User: The target is a bacterial DUF4926 domain-containing protein.

Target sequence: MRPGDLLKTIRPIRSQKTGLVLPREGTFVRAVENMGRQLILVNFGSAGDEYLFPDEVLPEPSRS

Starting antibody Fv: VH: QVQLVQSGAEVKKPGASVKVSCKASGYTFTSHALNWMRQAPGQGLEWMGWIRVSTGSPTYADKFQGRVTFTLDTSISTAYMELSRLRSDDTAVYYCARGPKSLKSERYYWGQGTLVTVSS VL: DVVMTQSPLSLPVTLGQPASISCRSSQSVEDSEGTTFLHWYLQKPGQSPQLLIYLAYYRESGVPDRFSGSGSGTDFTLKISRVEAEDVGVYYCMQTLNNRGTFGQGTKLEIK

Folding the sequences together gives this model.
Amino acid sequence: MRPGDLLKTIRPIRSQKTGLVLPREGTFVRAVENMGRQLILVNFGSAGDEYLFPDEVLPEPSRS
Amino acid sequence: QVQLVQSGAEVKKPGASVKVSCKASGYTFTSHALNWMRQAPGQGLEWMGWIRVSTGSPTYADKFQGRVTFTLDTSISTAYMELSRLRSDDTAVYYCARGPKSLKSERYYWGQGTLVTVSS
Amino acid sequence: DVVMTQSPLSLPVTLGQPASISCRSSQSVEDSEGTTFLHWYLQKPGQSPQLLIYLAYYRESGVPDRFSGSGSGTDFTLKISRVEAEDVGVYYCMQTLNNRGTFGQGTKLEIK
Repeated sequence: MRPGDLLKTIRPIRSQKTGLVLPREGTFVRAVENMGRQLILVNFGSAGDEYLFPDEVLPEPSRS
Repeated sequence: QVQLVQSGAEVKKPGASVKVSCKASGYTFTSHALNWMRQAPGQGLEWMGWIRVSTGSPTYADKFQGRVTFTLDTSISTAYMELSRLRSDDTAVYYCARGPKSLKSERYYWGQGTLVTVSS
Repeated sequence: DVVMTQSPLSLPVTLGQPASISCRSSQSVEDSEGTTFLHWYLQKPGQSPQLLIYLAYYRESGVPDRFSGSGSGTDFTLKISRVEAEDVGVYYCMQTLNNRGTFGQGTKLEIK
């Protein structure tokens, strides 16, 4: 995955920070690996950023 | 079900070495890292280091650099921590732990702990 | 060496009241990309430690929403909005910047 890639959550996800349901679509910001823990940072626009596990999302095809 | 089962308690003299085993089951052993911690009786947690199981590449806390070695036997899904030149202040419960990596493996799991007593 | 300092070290609380635990690092635990490598653990009596909060703000799966983390840079706080009997134990902050960990000395939470 590269920064800006479109992603779709595999199911509705409730933000662990806000308690609100995140939009289904977001953009990949970066991967984070720390002491074997693997997460991705995903931007959900006005809903902000959220750290998710990589298998919580799927690539979304480009729209053109 | 994920389990980390550690070897039994040990009593050692100062200057000896100890090797604690941590046998993993219920998941693909090479897919997750393992951390090693210890806790002296009545005291706080102390991080000793971690190992990337997929490559066998360890990282050691500065305090233990030169005295601790992490090894693996992937054929039996087992990790080892060896601490050499033991001192009485190495008396502690030693833990291995596996952290989350994915939605399907989202839990942190700890071994039951291994008491190592160092006394003259 | 990053040193993690918790306060208070002992925290007696009345059931149902809020609790707050402070953790201060000797240097920033944020990386150059803005990720904060600060985590909170609870060790209940007679149990192995369990992760509560990771990356300063995120609750581990199964952790009640009465637990929350806040802070930035070098100053971090764990809050419990309403303490329950099951919350008794020792709380640790831990930093993991650059894949190297350091625990705070712990805060023992007890019911008065």

Model: All structures and binding changes discussed here are computed predictions for each variant, not measurements.

User: Take the starting Fv as the reference, with its heavy chain (HC) and light chain (LC) each numbered sequentially. What does LC L55→G do?

Model: It is predicted to destabilize the complex, so the reference stays. LC L55, in CDR-L2, rests against the ring of target Y51. Glycine has no side chain and keeps no lasting contact, so the cost probably comes from uncovering that aromatic surface.

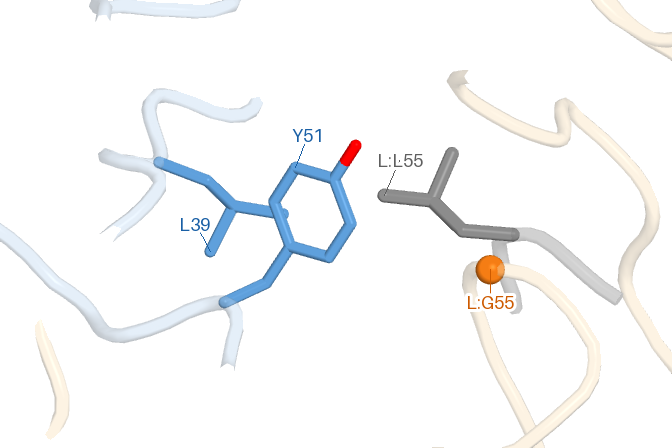
LC L55→G near target L39 and Y51, with the old side chain in gray, the new residue in orange and target residues in blue. In every panel, a dashed line is a polar contact in that particular model; the description keeps to bonds found in a majority of the models.

User: What about LC G34→W/N99→G?

Model: That design ranks far lower and is dropped. LC N99, in CDR-L3, hydrogen-bonds to target N34 and the backbone of M35, while glycine only grazes N34. In CDR-L1, LC G34 brushes target R30, and tryptophan finds no steady partner. HC N35 and LC M94 gain contact with target M35. The missing hydrogen bonds are a plausible cause, but this design cannot separate the two mutations.

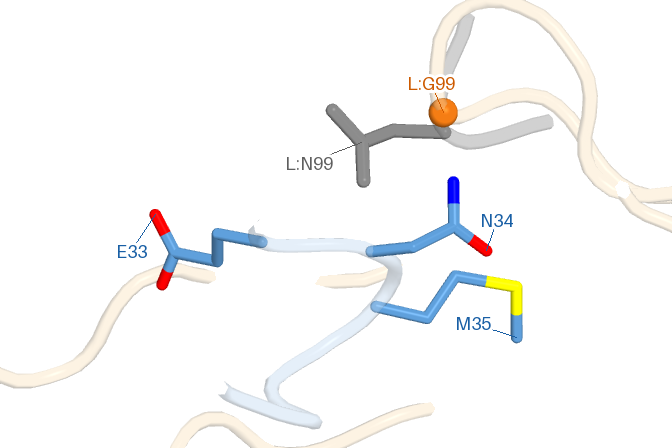
LC N99→G beside target E33, N34 and M35.

User: How does LC T35→R fare?

Model: It gives a large predicted loss and is not kept. This CDR-L1 threonine hydrogen-bonds to target R30 and Y51. Arginine still lies against Y51, but gives up those bonds and brings a positive charge close to R30, which likely repels it. LC Y58 also loses contact with target Q16 and E50.

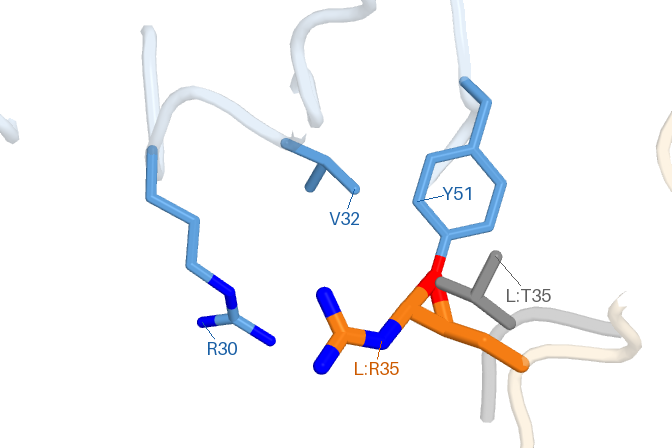
LC T35→R near target R30, V32 and Y51, with the old binder laid onto the new pose.

User: And HC L103→P, in CDR-H3?

Model: Predicted binding is about the same, and the reference stands. Leucine touches target E56, and its backbone hydrogen-bonds to target D55. Proline loses that bond but contacts target F53 as well as E56. Either the new contact offsets the loss, or the bond contributes little.

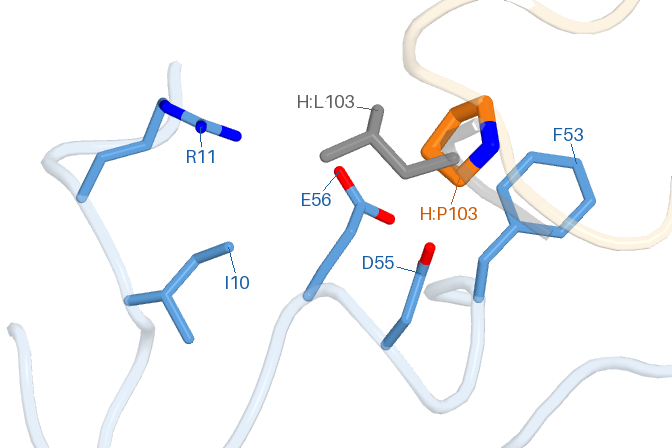
HC L103→P with target F53, D55 and E56.

User: What happens with HC L103→R/K104→H?

Model: The design ranks level with the reference and is not adopted. Arginine trades the backbone bond to target D55 for a salt bridge with E56 and contact with F53. HC position 104 stays peripheral, skimming target D55 as lysine and R11 as histidine. Surface salt bridges often add little because both charges must shed water, which may apply here.

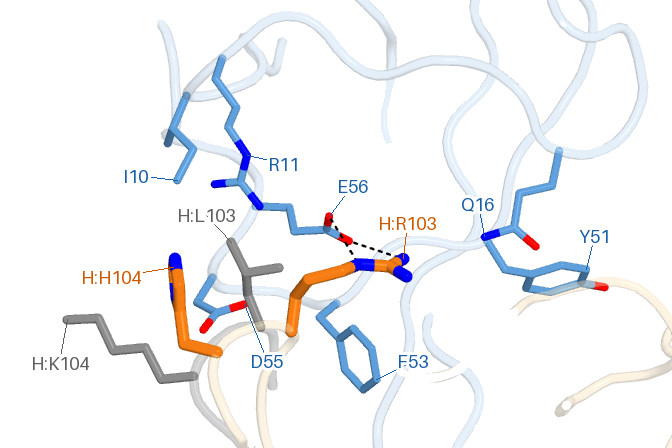
HC L103→R/K104→H near target R11, F53, D55 and E56.

User: What does LC N99→I do?

Model: It is strongly disfavored by the calculation, so asparagine stays. Isoleucine is similar in size but lacks the amide that bonds to target N34 and the M35 backbone, and it makes no stable contact of its own. As a single mutation, it points to the importance of those polar contacts, and suggests that their loss also hurts the earlier design with glycine here.

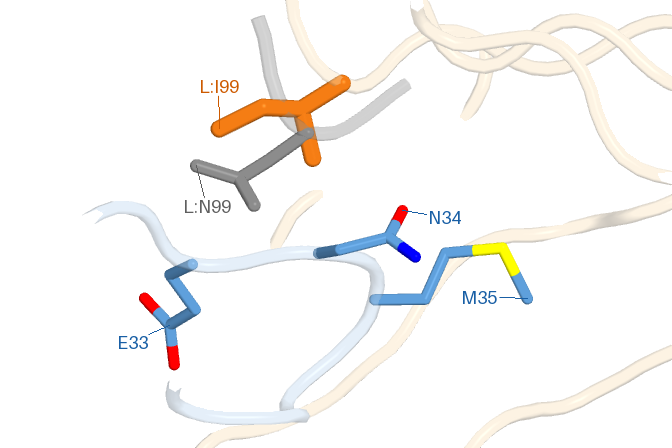
LC N99→I beside target E33, N34 and M35.

User: How about HC L103→W/LC Y54→S?

Model: There is no clear predicted change, and neither mutation is carried forward. Tryptophan leans on target D55, replacing leucine's backbone bond there and its contact with E56. Framework residue LC Y54 lies against target R37 and L39, whereas serine hardly reaches R37. Meanwhile HC K101 gains a backbone bond with target Q38, and HC S102 and K104 meet target P54 and F53. Gains and losses may cancel.

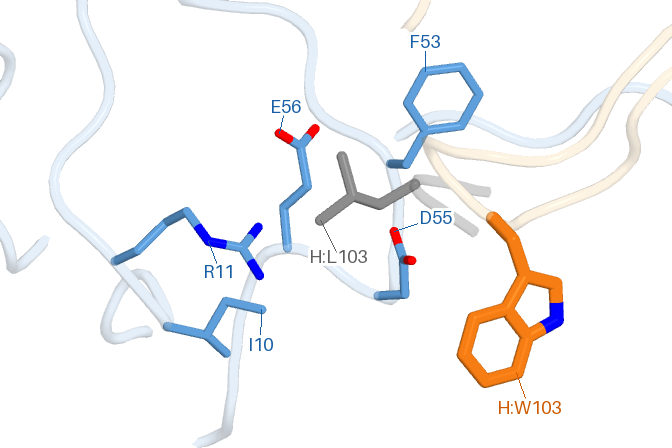
HC L103→W with target F53, D55 and E56.

User: And HC A33→G/K101→Y?

Model: The ranking hardly moves, so the reference holds. HC position 33, in CDR-H1, only skims target M35 and G36 as either alanine or glycine. HC K101 contacts target Q38, while tyrosine lies against R37, L39 and F53 instead. However, HC P100 loses target F53 and HC L103 loses D55 and E56, so CDR-H3 seems simply to exchange one set of contacts for another.

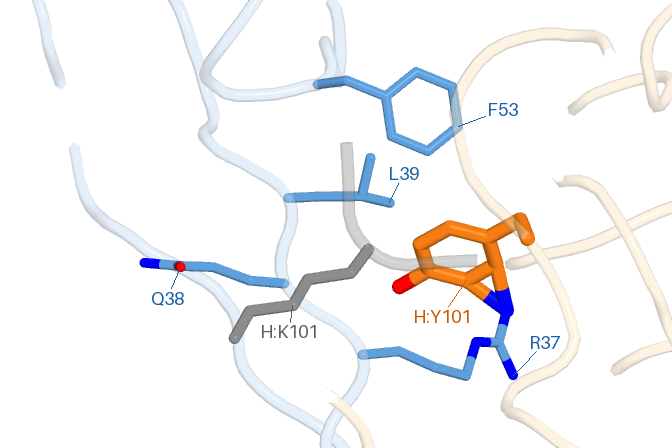
HC K101→Y among target R37, Q38, L39 and F53, with the old binder superimposed on the new pose.

User: What is the effect of LC F37→S?

Model: Predicted binding is weaker, and phenylalanine is retained. Its ring, in CDR-L1, covers target V32 and N34, while serine scarcely reaches N34. The hydrogen bond from LC N99 to target N34 also disappears, suggesting that the ring both buries surface and supports the neighboring polar contact.

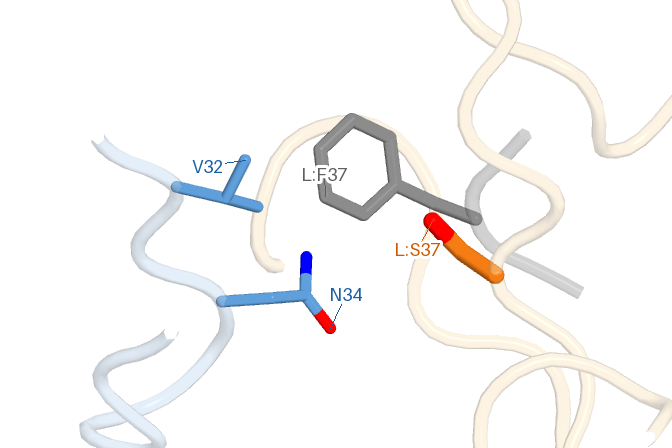
LC F37→S next to target V32 and N34.

User: What about LC R100→S?

Model: The calculation is indifferent, leaving the reference in place. Both residues make only glancing contact with target M35, so this CDR-L3 position appears to need neither arginine's length nor its charge.

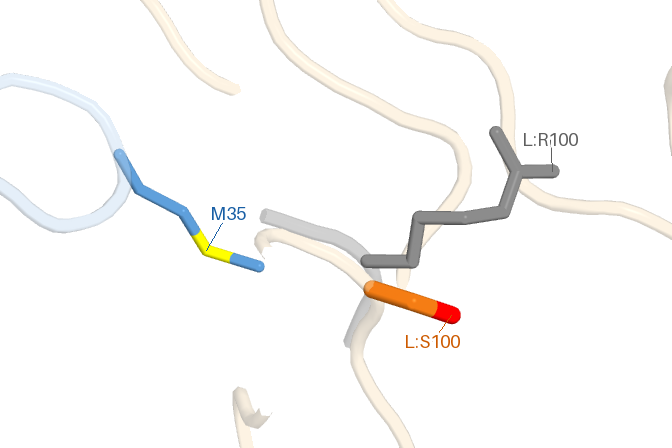
LC R100→S near target M35.

User: How does LC T35→F compare?

Model: It ranks lower and is set aside. Phenylalanine reaches target K17, L41, E50 and Y51, but cannot make threonine's hydrogen bonds to R30 and Y51. Although LC D31 gains a bond to target Y51, LC E33 loses its backbone bond to target R30 and sits near the like-charged D49. Together with the arginine result, this suggests that a small hydroxyl side chain suits the site better than a bulky one.

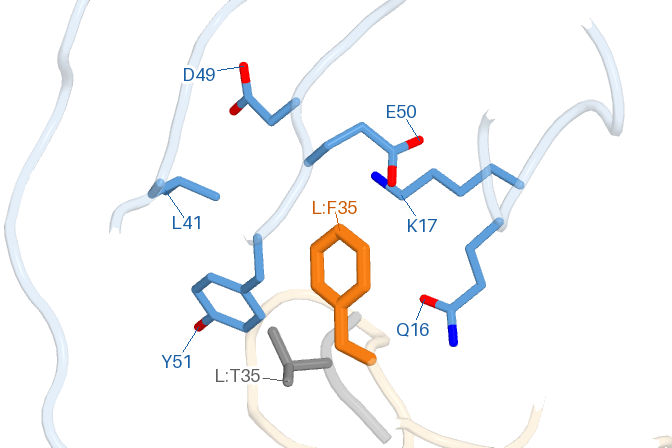
LC T35→F near target K17, L41, D49, E50 and Y51, with the old binder overlaid on the new pose.

User: What does HC G99→P do?

Model: It is predicted to stabilize the complex, and this design becomes the reference. Glycine at this CDR-H3 position has no persistent target contact, whereas the proline ring sits against target G36 and R37. LC L55 also gains contact with target L39. Proline probably helps by filling space, and it may also limit the loop's flexibility.

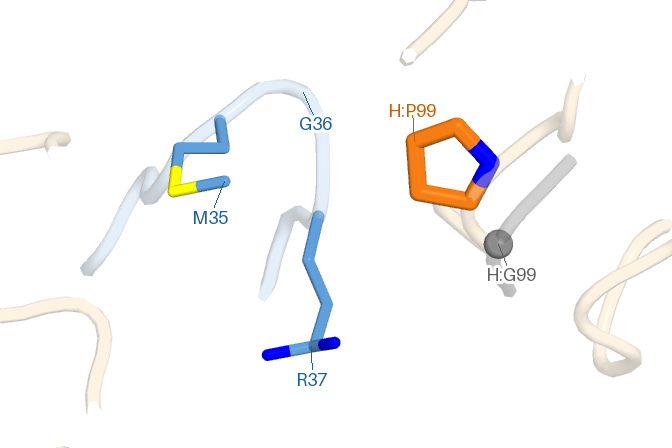
HC G99→P beside target M35, G36 and R37.

User: On that reference, what about LC R59→K?

Model: Predicted binding is essentially unchanged, so arginine stays. This CDR-L2 residue hydrogen-bonds to target Q16 through its own backbone. Lysine preserves both that bond and the positive charge, which likely explains the tie.

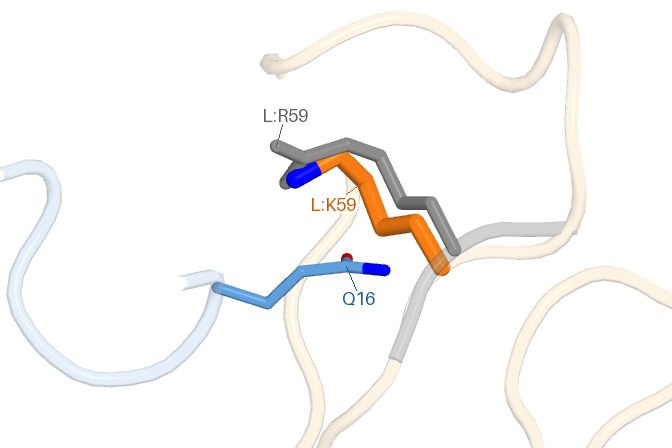
LC R59→K with target Q16.

User: And LC T96→S?

Model: It ranks about the same and is not taken up. Like threonine, serine at this CDR-L3 position bonds to target N34 through both backbone and hydroxyl, and touches M35. LC M94 gains contact with target M35 as LC N99 stops resting against it. Threonine's methyl group looks dispensable.

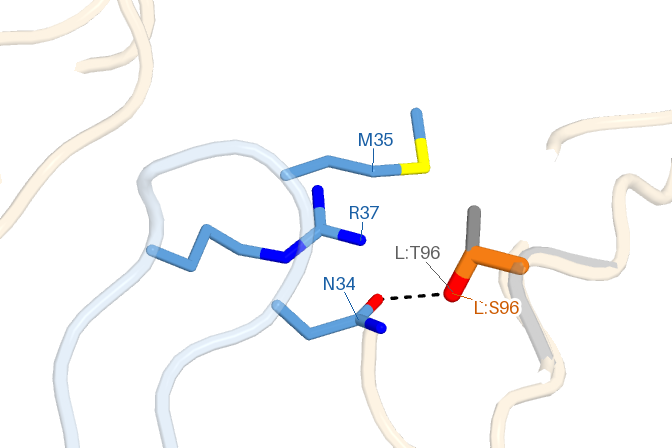
LC T96→S near target N34, M35 and R37.

User: What happens with HC A33→L/P100→G?

Model: The pair brings a predicted gain and becomes the reference, with HC P99 retained. Leucine fits against target M35 and G36, which alanine only brushes. Glycine gives up proline's contacts with target R37 and F53 and its backbone bond with Q38, just grazing G36 and R37. HC K101 takes over the backbone pairing with target Q38, and HC S102 and K104 reach target P54 and F53.

There are costs too: HC W50 and P99 lose target G36, and HC N35 loses a bond to the target M35 backbone. Fuller packing by leucine, a rearranged CDR-H3, or both could explain the result.

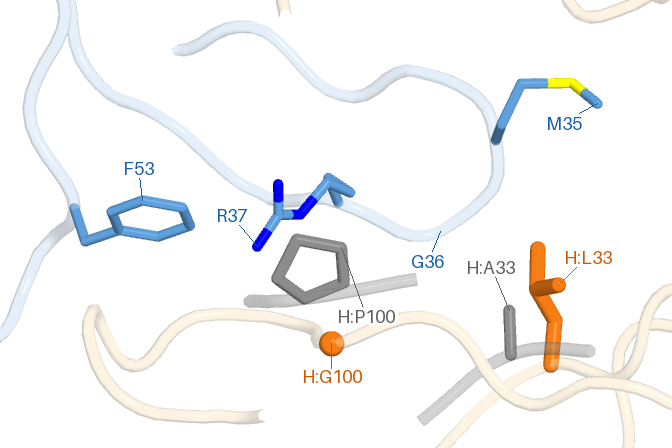
HC A33→L/P100→G with target M35, G36, R37 and F53.

User: How does LC T96→S behave in this background?

Model: Again there is no predicted gain or loss, and threonine remains. Serine keeps the hydrogen bonds to target N34 and the contact with M35, consistent with the shared hydroxyl being the useful feature.

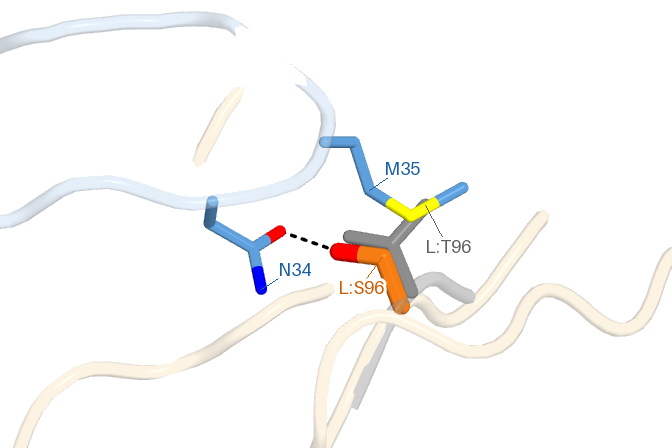
LC T96→S beside target N34 and M35.

User: And the combination HC G100→P/LC T96→S?

Model: It is disfavored by the calculation, so the reference is unchanged. Serine preserves threonine's contacts and is neutral alone, which points to the proline. That residue regains contact with target R37, and HC L103 recovers its earlier hold on target D55 and E56. But HC K101 loses its backbone bond with target Q38, and HC S102 and K104 let go of target P54 and F53. Glycine seems to permit a more favorable loop path, at least alongside HC L33 and P99.

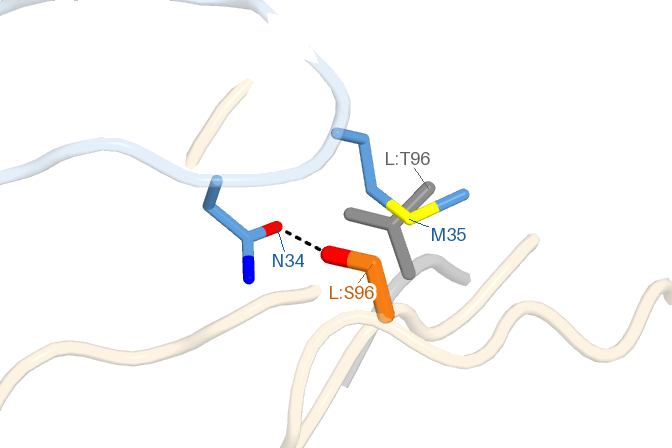
The LC T96→S mutation of this pair, with target N34 and M35.

User: What about LC T96→Q?

Model: Predicted binding weakens, and the mutation is dropped. Glutamine still hydrogen-bonds to target N34 and touches M35, but the backbone bond to N34 is gone, and HC W47 loses contact with target M35. Since serine is tolerated, the longer side chain probably crowds this site.

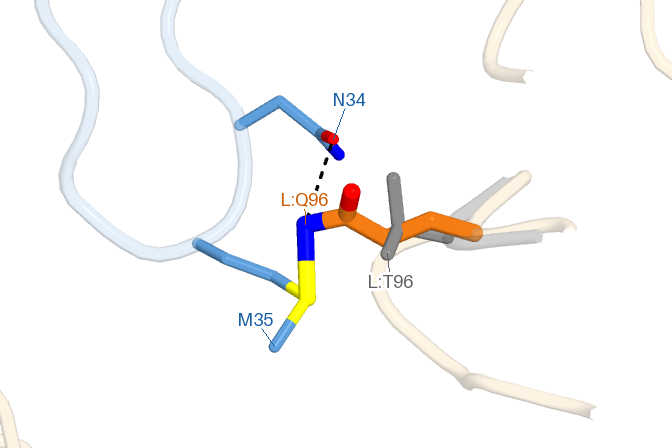
LC T96→Q next to target N34 and M35.

User: Which design ranks highest overall?

Model: The one carrying HC A33→L/G99→P/P100→G, with the LC unchanged. It ranks far above the start, and its interface is predicted with confidence.

Its sequence: VH: QVQLVQSGAEVKKPGASVKVSCKASGYTFTSHLLNWMRQAPGQGLEWMGWIRVSTGSPTYADKFQGRVTFTLDTSISTAYMELSRLRSDDTAVYYCARPGKSLKSERYYWGQGTLVTVSS VL: DVVMTQSPLSLPVTLGQPASISCRSSQSVEDSEGTTFLHWYLQKPGQSPQLLIYLAYYRESGVPDRFSGSGSGTDFTLKISRVEAEDVGVYYCMQTLNNRGTFGQGTKLEIK

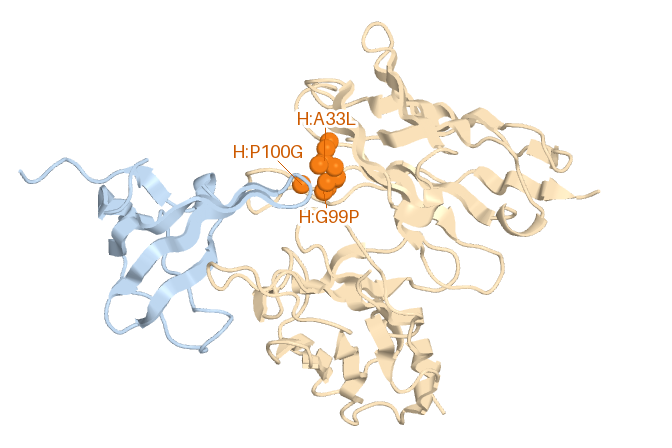
The whole final complex, with the target in pale blue, the binder in pale orange and side chains that differ from the start as orange spheres.

User: What does this target want from a binder?

Model: The predictions favor a close fit around target N34 to R37. Target N34 takes hydrogen bonds from asparagine at LC 99 and from a small hydroxyl residue, threonine or serine, at LC 96, with the ring of LC F37 alongside. Target M35 is surrounded by hydrophobic HC L33, W47 and W50, though the leucine's own contribution is not isolated. In CDR-H3, the favored arrangement is proline at HC 99 followed by glycine, with the HC K101 backbone paired to target Q38.

Around target Y51, the calculation prefers small, polar threonine at LC 35 and hydrophobic leucine at LC 55. The modelled salt bridges from HC R52 to target E33 and from LC E33 to target R30 persist, but no mutation probes them directly. HC 103 tolerates varied side chains, while LC 59 accepts lysine and LC 100 serine, all without predicted benefit.

The predictions argue against shrinking LC F37 or L55, or lengthening LC T96. Above all, they disfavor removing the amide of LC N99 and placing a bulky residue at LC 35, especially a positive one beside target R30.